# Shaping a nanobody against a UPF0311 protein

Target, UPF0311 protein FPZ12_023595 from Actinomycetes (possibly one domain of it): MAAGGRRNPGAVHRPAAGFVAAHRGEGGSMTHPALALELVARLEVTIGEPIDGGDTPAGRRRVIPITGGTVAGPLLRGEVLALGADWSLLRGDGVPSVTAKYLIRTHDGVVLTVTNTGTITVGPGGASGLTTPKIEAPAGEYAWLNDAVLVGTLVPLAGGGGVSLEFHRVQAG

Starting nanobody, numbered sequentially along the chain: QVQLQESGGGLVQPGGSLRLSCAASGSTFSLYNMGWYRQPPGKQREWVATINTRGTTKYADSVKGRFAISRDNAKNTVYLQMNDLKPEDTAVYYCNAFSHYRFSWGQGTQVTVSS

All the structures and binding outcomes here came from calculation, not from experiment.

## 1. S99L

We began in the binder's CDR3 with S99L, and predicted binding was weaker. Ser99 had hydrogen-bonded to the target's Arg62, which leucine only grazed. The binder's His100 settled against that arginine, but apparently this did not make up for the lost bond. The starting design remained our reference.

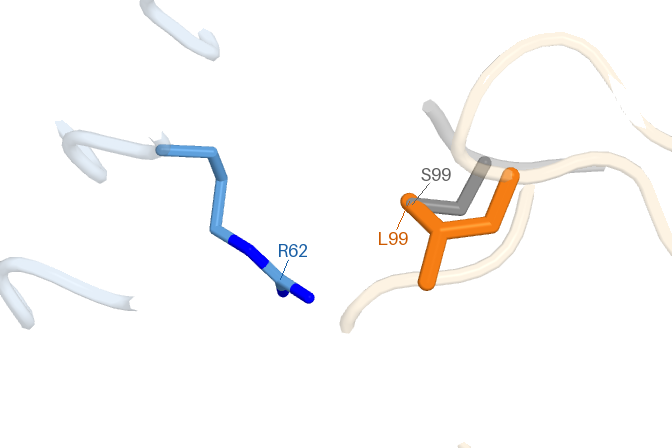
S99L beside target Arg62, with the old side chain gray, the new one orange and target residues blue. These views use one predicted model apiece and draw its polar contacts as dashes; the text counts only contacts that most of the models share.

## 2. S99W

S99W, at the same position, was also predicted to impair binding. Tryptophan packed against target Arg62, and the binder's His100 took over the hydrogen bond. But binder Asn52 lost its packing on target Gly94, and binder Phe103 left target Val122, so the bulky ring may have disturbed the wider fit.

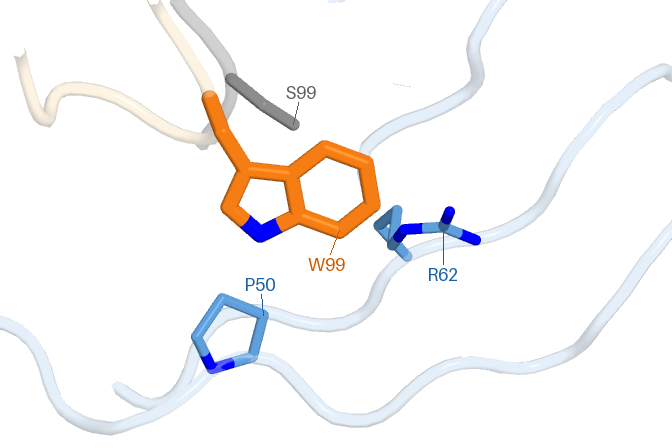
S99W with target Pro50 and Arg62.

## 3. F98G

F98G was strongly disfavored by the calculation. This CDR3 phenylalanine had covered a nonpolar patch formed by the target's Ile120, Val122, Ala127 and Pro156. With glycine, no reliable bound arrangement emerged, which suggests that the ring helped anchor the binder.

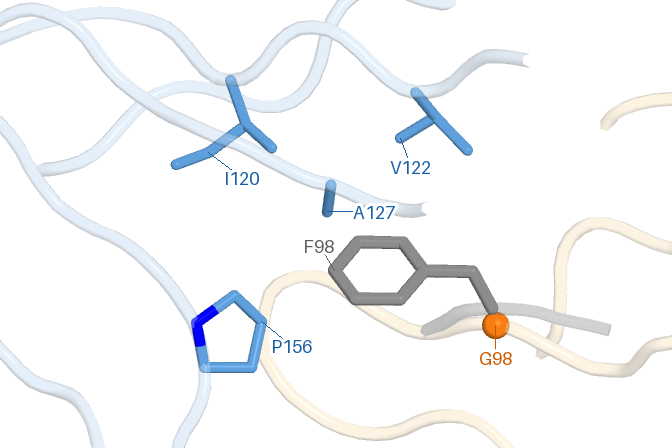
F98G with target Ile120, Val122, Ala127 and Pro156.

## 4. L31F/F98Y

With L31F/F98Y, predicted binding was much weaker. In CDR1, Phe31 kept leucine's contact with target Arg60 and also reached Arg62. Tyr98 stayed on the target's Ile120, Val122 and Ala127 but lost Pro156. These modest shifts hardly explain so large a drop, and we could not assign it to either change.

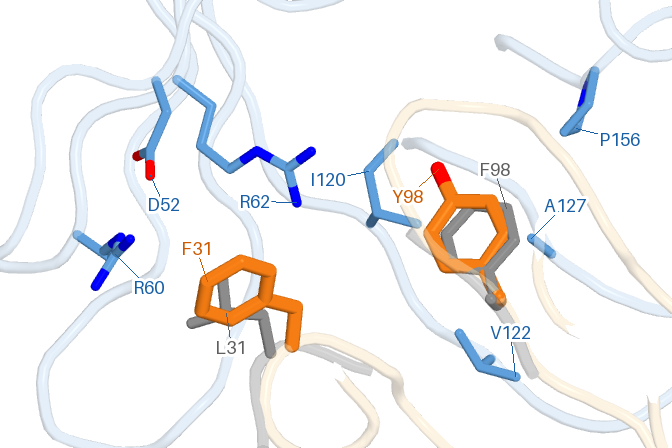
L31F/F98Y with target residues including Arg60, Arg62, Ile120, Val122 and Pro156.

## 5. H100D

H100D, in CDR3, was expected to enhance affinity. Histidine had rested on target Pro50. Aspartate kept that contact, added Ile64 and formed a salt bridge with Arg62, while the binder's Ser99 gave up its hydrogen bond to that arginine. Pairing opposite charges was probably the better way to engage it. This design became the reference.

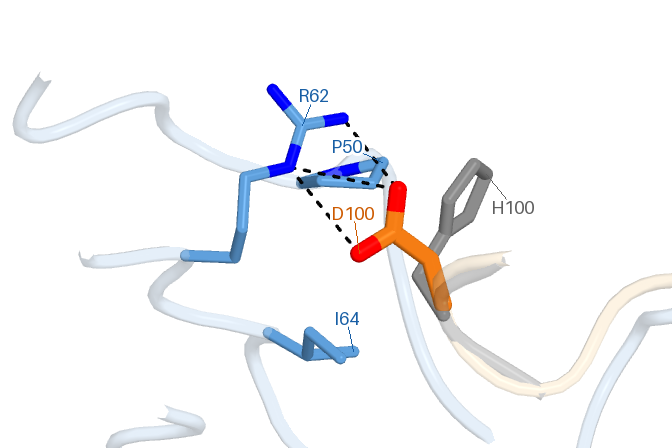
H100D with target Pro50, Arg62 and Ile64.

## 6. L31S/N33D

The CDR1 pair L31S/N33D was predicted to be harmful. Leu31 had packed on target Arg60, whereas the small serine only brushed Arg60 and Leu90. Asp33 lay against target Val122, as asparagine had. Lost packing, or a charge beside a nonpolar side chain, could each have contributed.

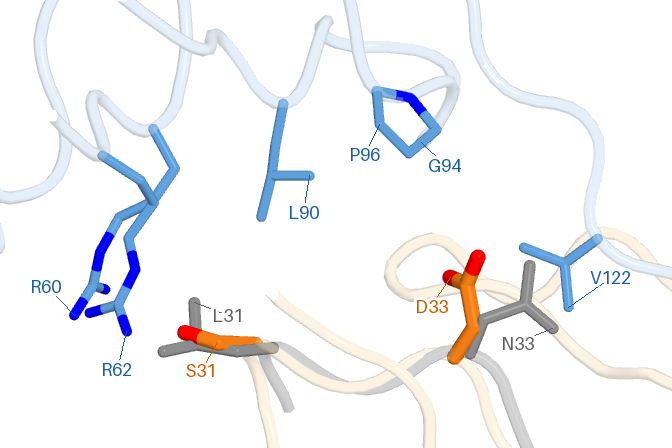
L31S/N33D with target residues including Arg60, Leu90 and Val122.

## 7. D100Q

D100Q was expected to reduce affinity sharply. Glutamine still touched the target's Pro50, Arg62 and Ile64, but a neutral amide cannot form a salt bridge. The binder's Tyr101 also lost its packing on target Asp86. Simply occupying this spot did not seem to be enough.

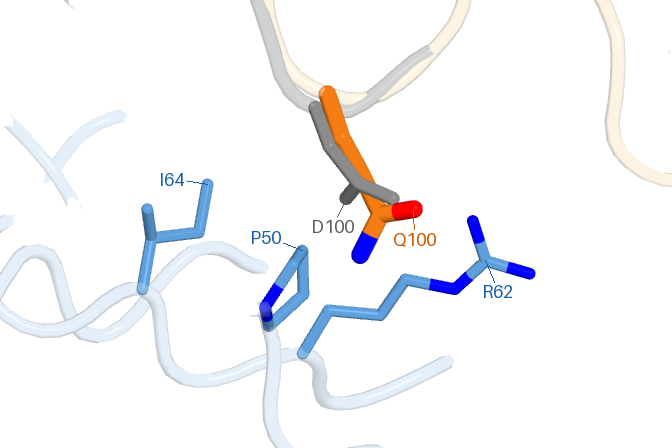
D100Q with target Pro50, Arg62 and Ile64.

## 8. T50I/Y101W

Next came T50I/Y101W, which the calculation heavily disfavored. In CDR2, Ile50 made only glancing contact with target Val122, where threonine had packed.

In CDR3, Tyr101 had filled a pocket lined by the target's Ile47, Ile64, Ile120, Leu154, Pro156 and Val163, and had hydrogen-bonded to Asp86. Tryptophan reached Val155 but lost Ile64 and Asp86, and binder Arg102 lost a salt bridge to target Glu49. The larger ring may have fitted poorly, though it was not tested alone.

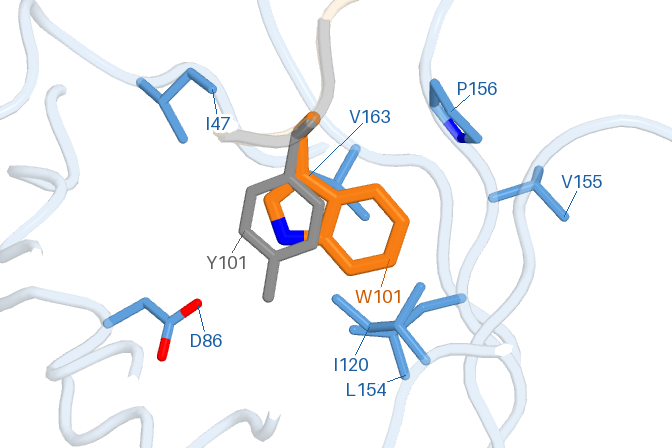
Y101W with target residues including Ile47, Asp86, Leu154, Val155 and Val163.

## 9. T53H/R54T

In CDR2, T53H/R54T was predicted to impair binding. His53 kept threonine's contact with target Leu90 and added Gly94. Arg54 had lain along the target's Gly92–Gly94 loop, hydrogen-bonding to the Gly92 backbone, but Thr54 merely skimmed it. Binder Arg102 again lost its bridge to target Glu49. Which of these differences mattered was unclear.

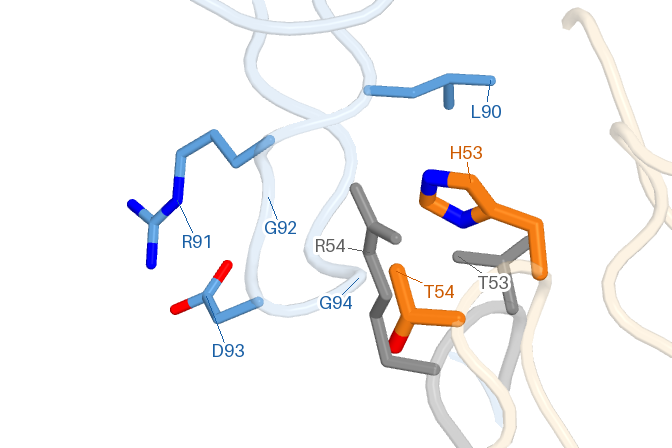
T53H/R54T with the target stretch from Leu90 to Gly94.

## 10. N33D/T53L

N33D/T53L made predicted binding far weaker. Leu53 packed on target Leu90, as threonine had, and also on Gly94, while Asp33 slipped to a faint contact with target Val122. Both designs containing Asp33 had now fared poorly, hinting that charge was unwelcome there, although each carried another change.

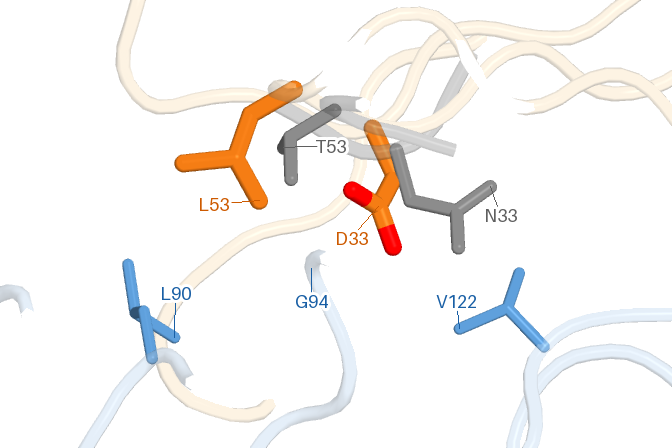
N33D/T53L with target Leu90, Gly94 and Val122.

## 11. N33W

N33W was disfavored by the calculation. Tryptophan kept asparagine's contact with target Val122, added Pro96 and hydrogen-bonded to the Gly94 backbone. Those gains do not explain the result, though so large a ring might have been awkward to accommodate.

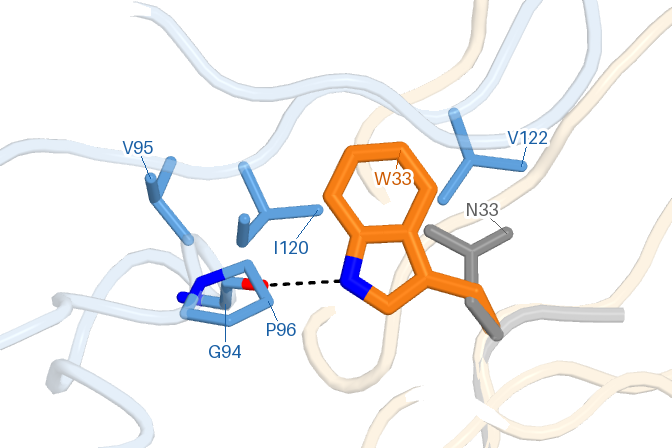
N33W with target residues including Gly94, Pro96 and Val122.

## 12. N33I/S99L

For N33I/S99L, predicted binding was stronger. Ile33 offered a compact nonpolar surface to the target's Val122 and Pro96. Ser99 had no steady partner by now, but Leu99 packed on target Leu90, as did the binder's Leu31.

Why might a leucine disfavored in trial 1 be acceptable here? Plausibly, with binder Asp100 holding target Arg62, there was no serine hydrogen bond left to sacrifice. We could not divide the credit, and both changes entered the reference.

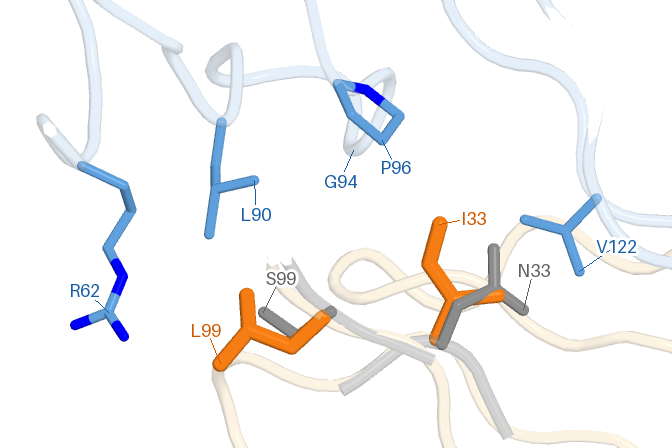
N33I/S99L with target residues including Leu90, Pro96 and Val122.

## 13. Y101F

Y101F was predicted to be harmless, leaving binding about the same. Without the hydroxyl, the hydrogen bond to target Asp86 disappeared. The ring still filled the pocket, losing target Pro156 and gaining Val98, so its packing probably mattered more than that bond. The reference kept tyrosine.

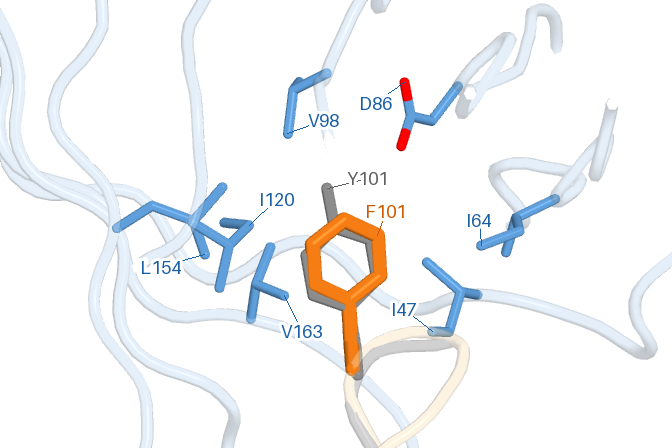
Y101F with target residues including Ile47, Ile64, Asp86 and Val98.

## 14. R54A/F98Y

R54A/F98Y was predicted to improve binding. Ala54 gave up arginine's hydrogen bond to target Gly92 and touched only Asp93. Tyr98 held the target's Ile120, Val122 and Ala127 but not Pro156, while binder Asp100 added packing against target Arg62.

These contacts offer no clear reason for the gain, and neither change was isolated. Still, Tyr98 was evidently tolerable here, which cast suspicion on Phe31 in trial 4. We carried both changes into the new reference.

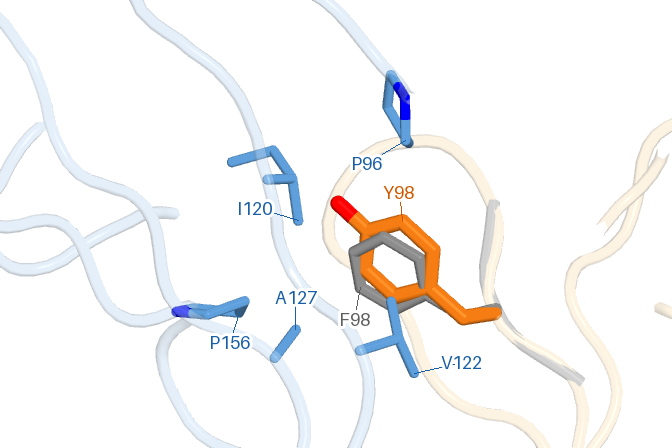
F98Y with target Pro96, Ile120, Val122, Ala127 and Pro156.

## 15. D100K/Y101E

D100K/Y101E was expected to reduce affinity greatly. Lys100 abandoned target Arg62 and formed a salt bridge with Glu49 instead. Glu101 retained only Ile47 and Val163 of the target pocket, and the binder's Leu31 and Leu99 both left target Leu90. Reversing one charge and putting another in a largely nonpolar pocket probably outweighed the new bridge.

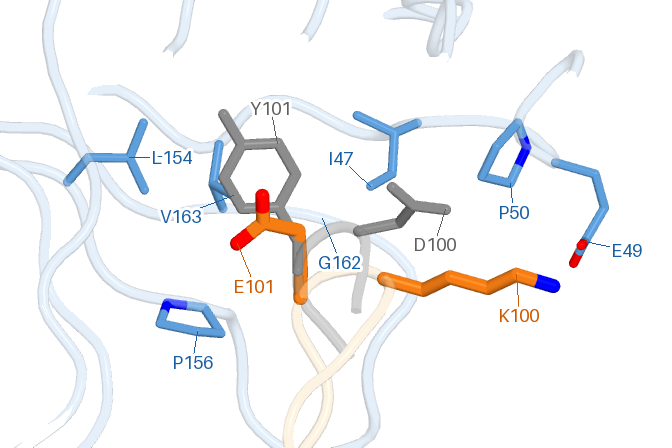
D100K/Y101E with target residues including Ile47, Glu49, Pro50 and Val163.

## 16. I33D/Y98N

I33D/Y98N was predicted to be very harmful. Asp33 lost isoleucine's hold on the target's Pro96 and Val122, and Asn98 scarcely reached the patch that tyrosine had covered. The whole binder shifted, with its Leu31 leaving target Arg60 and Leu90. Small polar side chains seemed unable to hold this nonpolar surface.

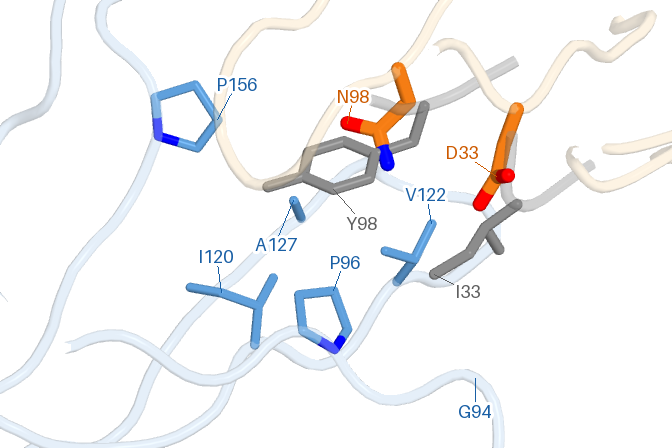
I33D/Y98N with target residues including Pro96, Ile120, Val122 and Ala127.

## 17. Y98Q/Y101R

With Y98Q/Y101R, predicted binding was weaker. Gln98 kept just a light touch on target Ala127. Arg101 formed a salt bridge with target Asp86 and hydrogen bonds to Ser88 and the Ser97 backbone, but lost Ile47, Leu154 and Pro156. Binder Ile33 and Phe103 also left target Val122. The new polar bonds apparently could not replace the lost packing.

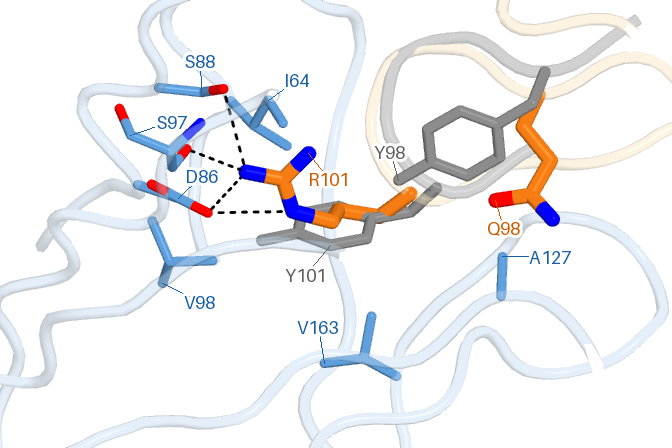
Y98Q/Y101R with target residues including Asp86, Ser88, Ser97 and Ala127.

## 18. D100L

D100L was predicted to impair binding. Leucine packed on the target's Pro50, Arg62 and Ile64, as aspartate had, but offered no salt bridge. The binder's Leu31 and Leu99 also lost target Leu90. As with glutamine, the missing negative charge was the likely cause, and the reference kept aspartate.

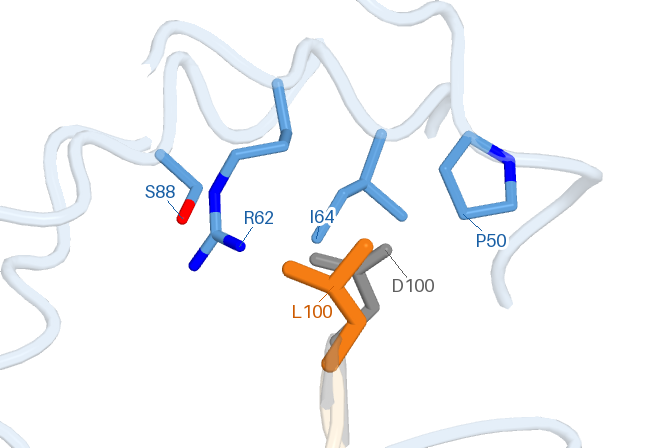
D100L with target Pro50, Arg62, Ile64 and Ser88.

## What the predictions favor

The best design came from trial 14 and carried N33I/R54A/F98Y/S99L/H100D. Its modelled interface was confident, and its predicted binding was far stronger than at the start.

Final nanobody: QVQLQESGGGLVQPGGSLRLSCAASGSTFSLYIMGWYRQPPGKQREWVATINTAGTTKYADSVKGRFAISRDNAKNTVYLQMNDLKPEDTAVYYCNAYLDYRFSWGQGTQVTVSS

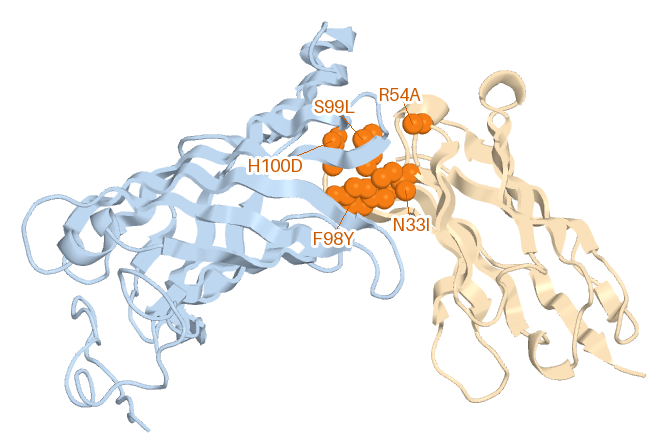
The final complex, with the target pale blue, the binder pale orange and the side chains that differ from the start as orange spheres.

So what did this target want? Above all, the predictions favored a CDR3 with a negative charge between two aromatic rings. Binder position 98 suited phenylalanine or tyrosine, covering the target's Ile120, Val122 and Ala127. Position 100 suited aspartate, paired with target Arg62. Position 101 suited tyrosine or phenylalanine, filling the pocket around target Ile47, Ile64, Leu154 and Val163, where the hydroxyl was optional.

Around that core, the calculations favored binder Ile33 on target Pro96 and Val122, together with Leu99 on target Leu90 once Asp100 was in place. Binder Leu31 stayed against target Arg60, and position 54 could be as small as alanine, at least alongside Tyr98. The framework's Tyr37 and Trp47 met the target's loop at Gly123 but were never varied.

The predictions argued against removing the ring at binder position 98, giving up the negative charge at 100, or placing tryptophan at 33 or 99. Designs with aspartate at 33, or with tryptophan or a charged residue at 101, were also disfavored, though always with a second change present.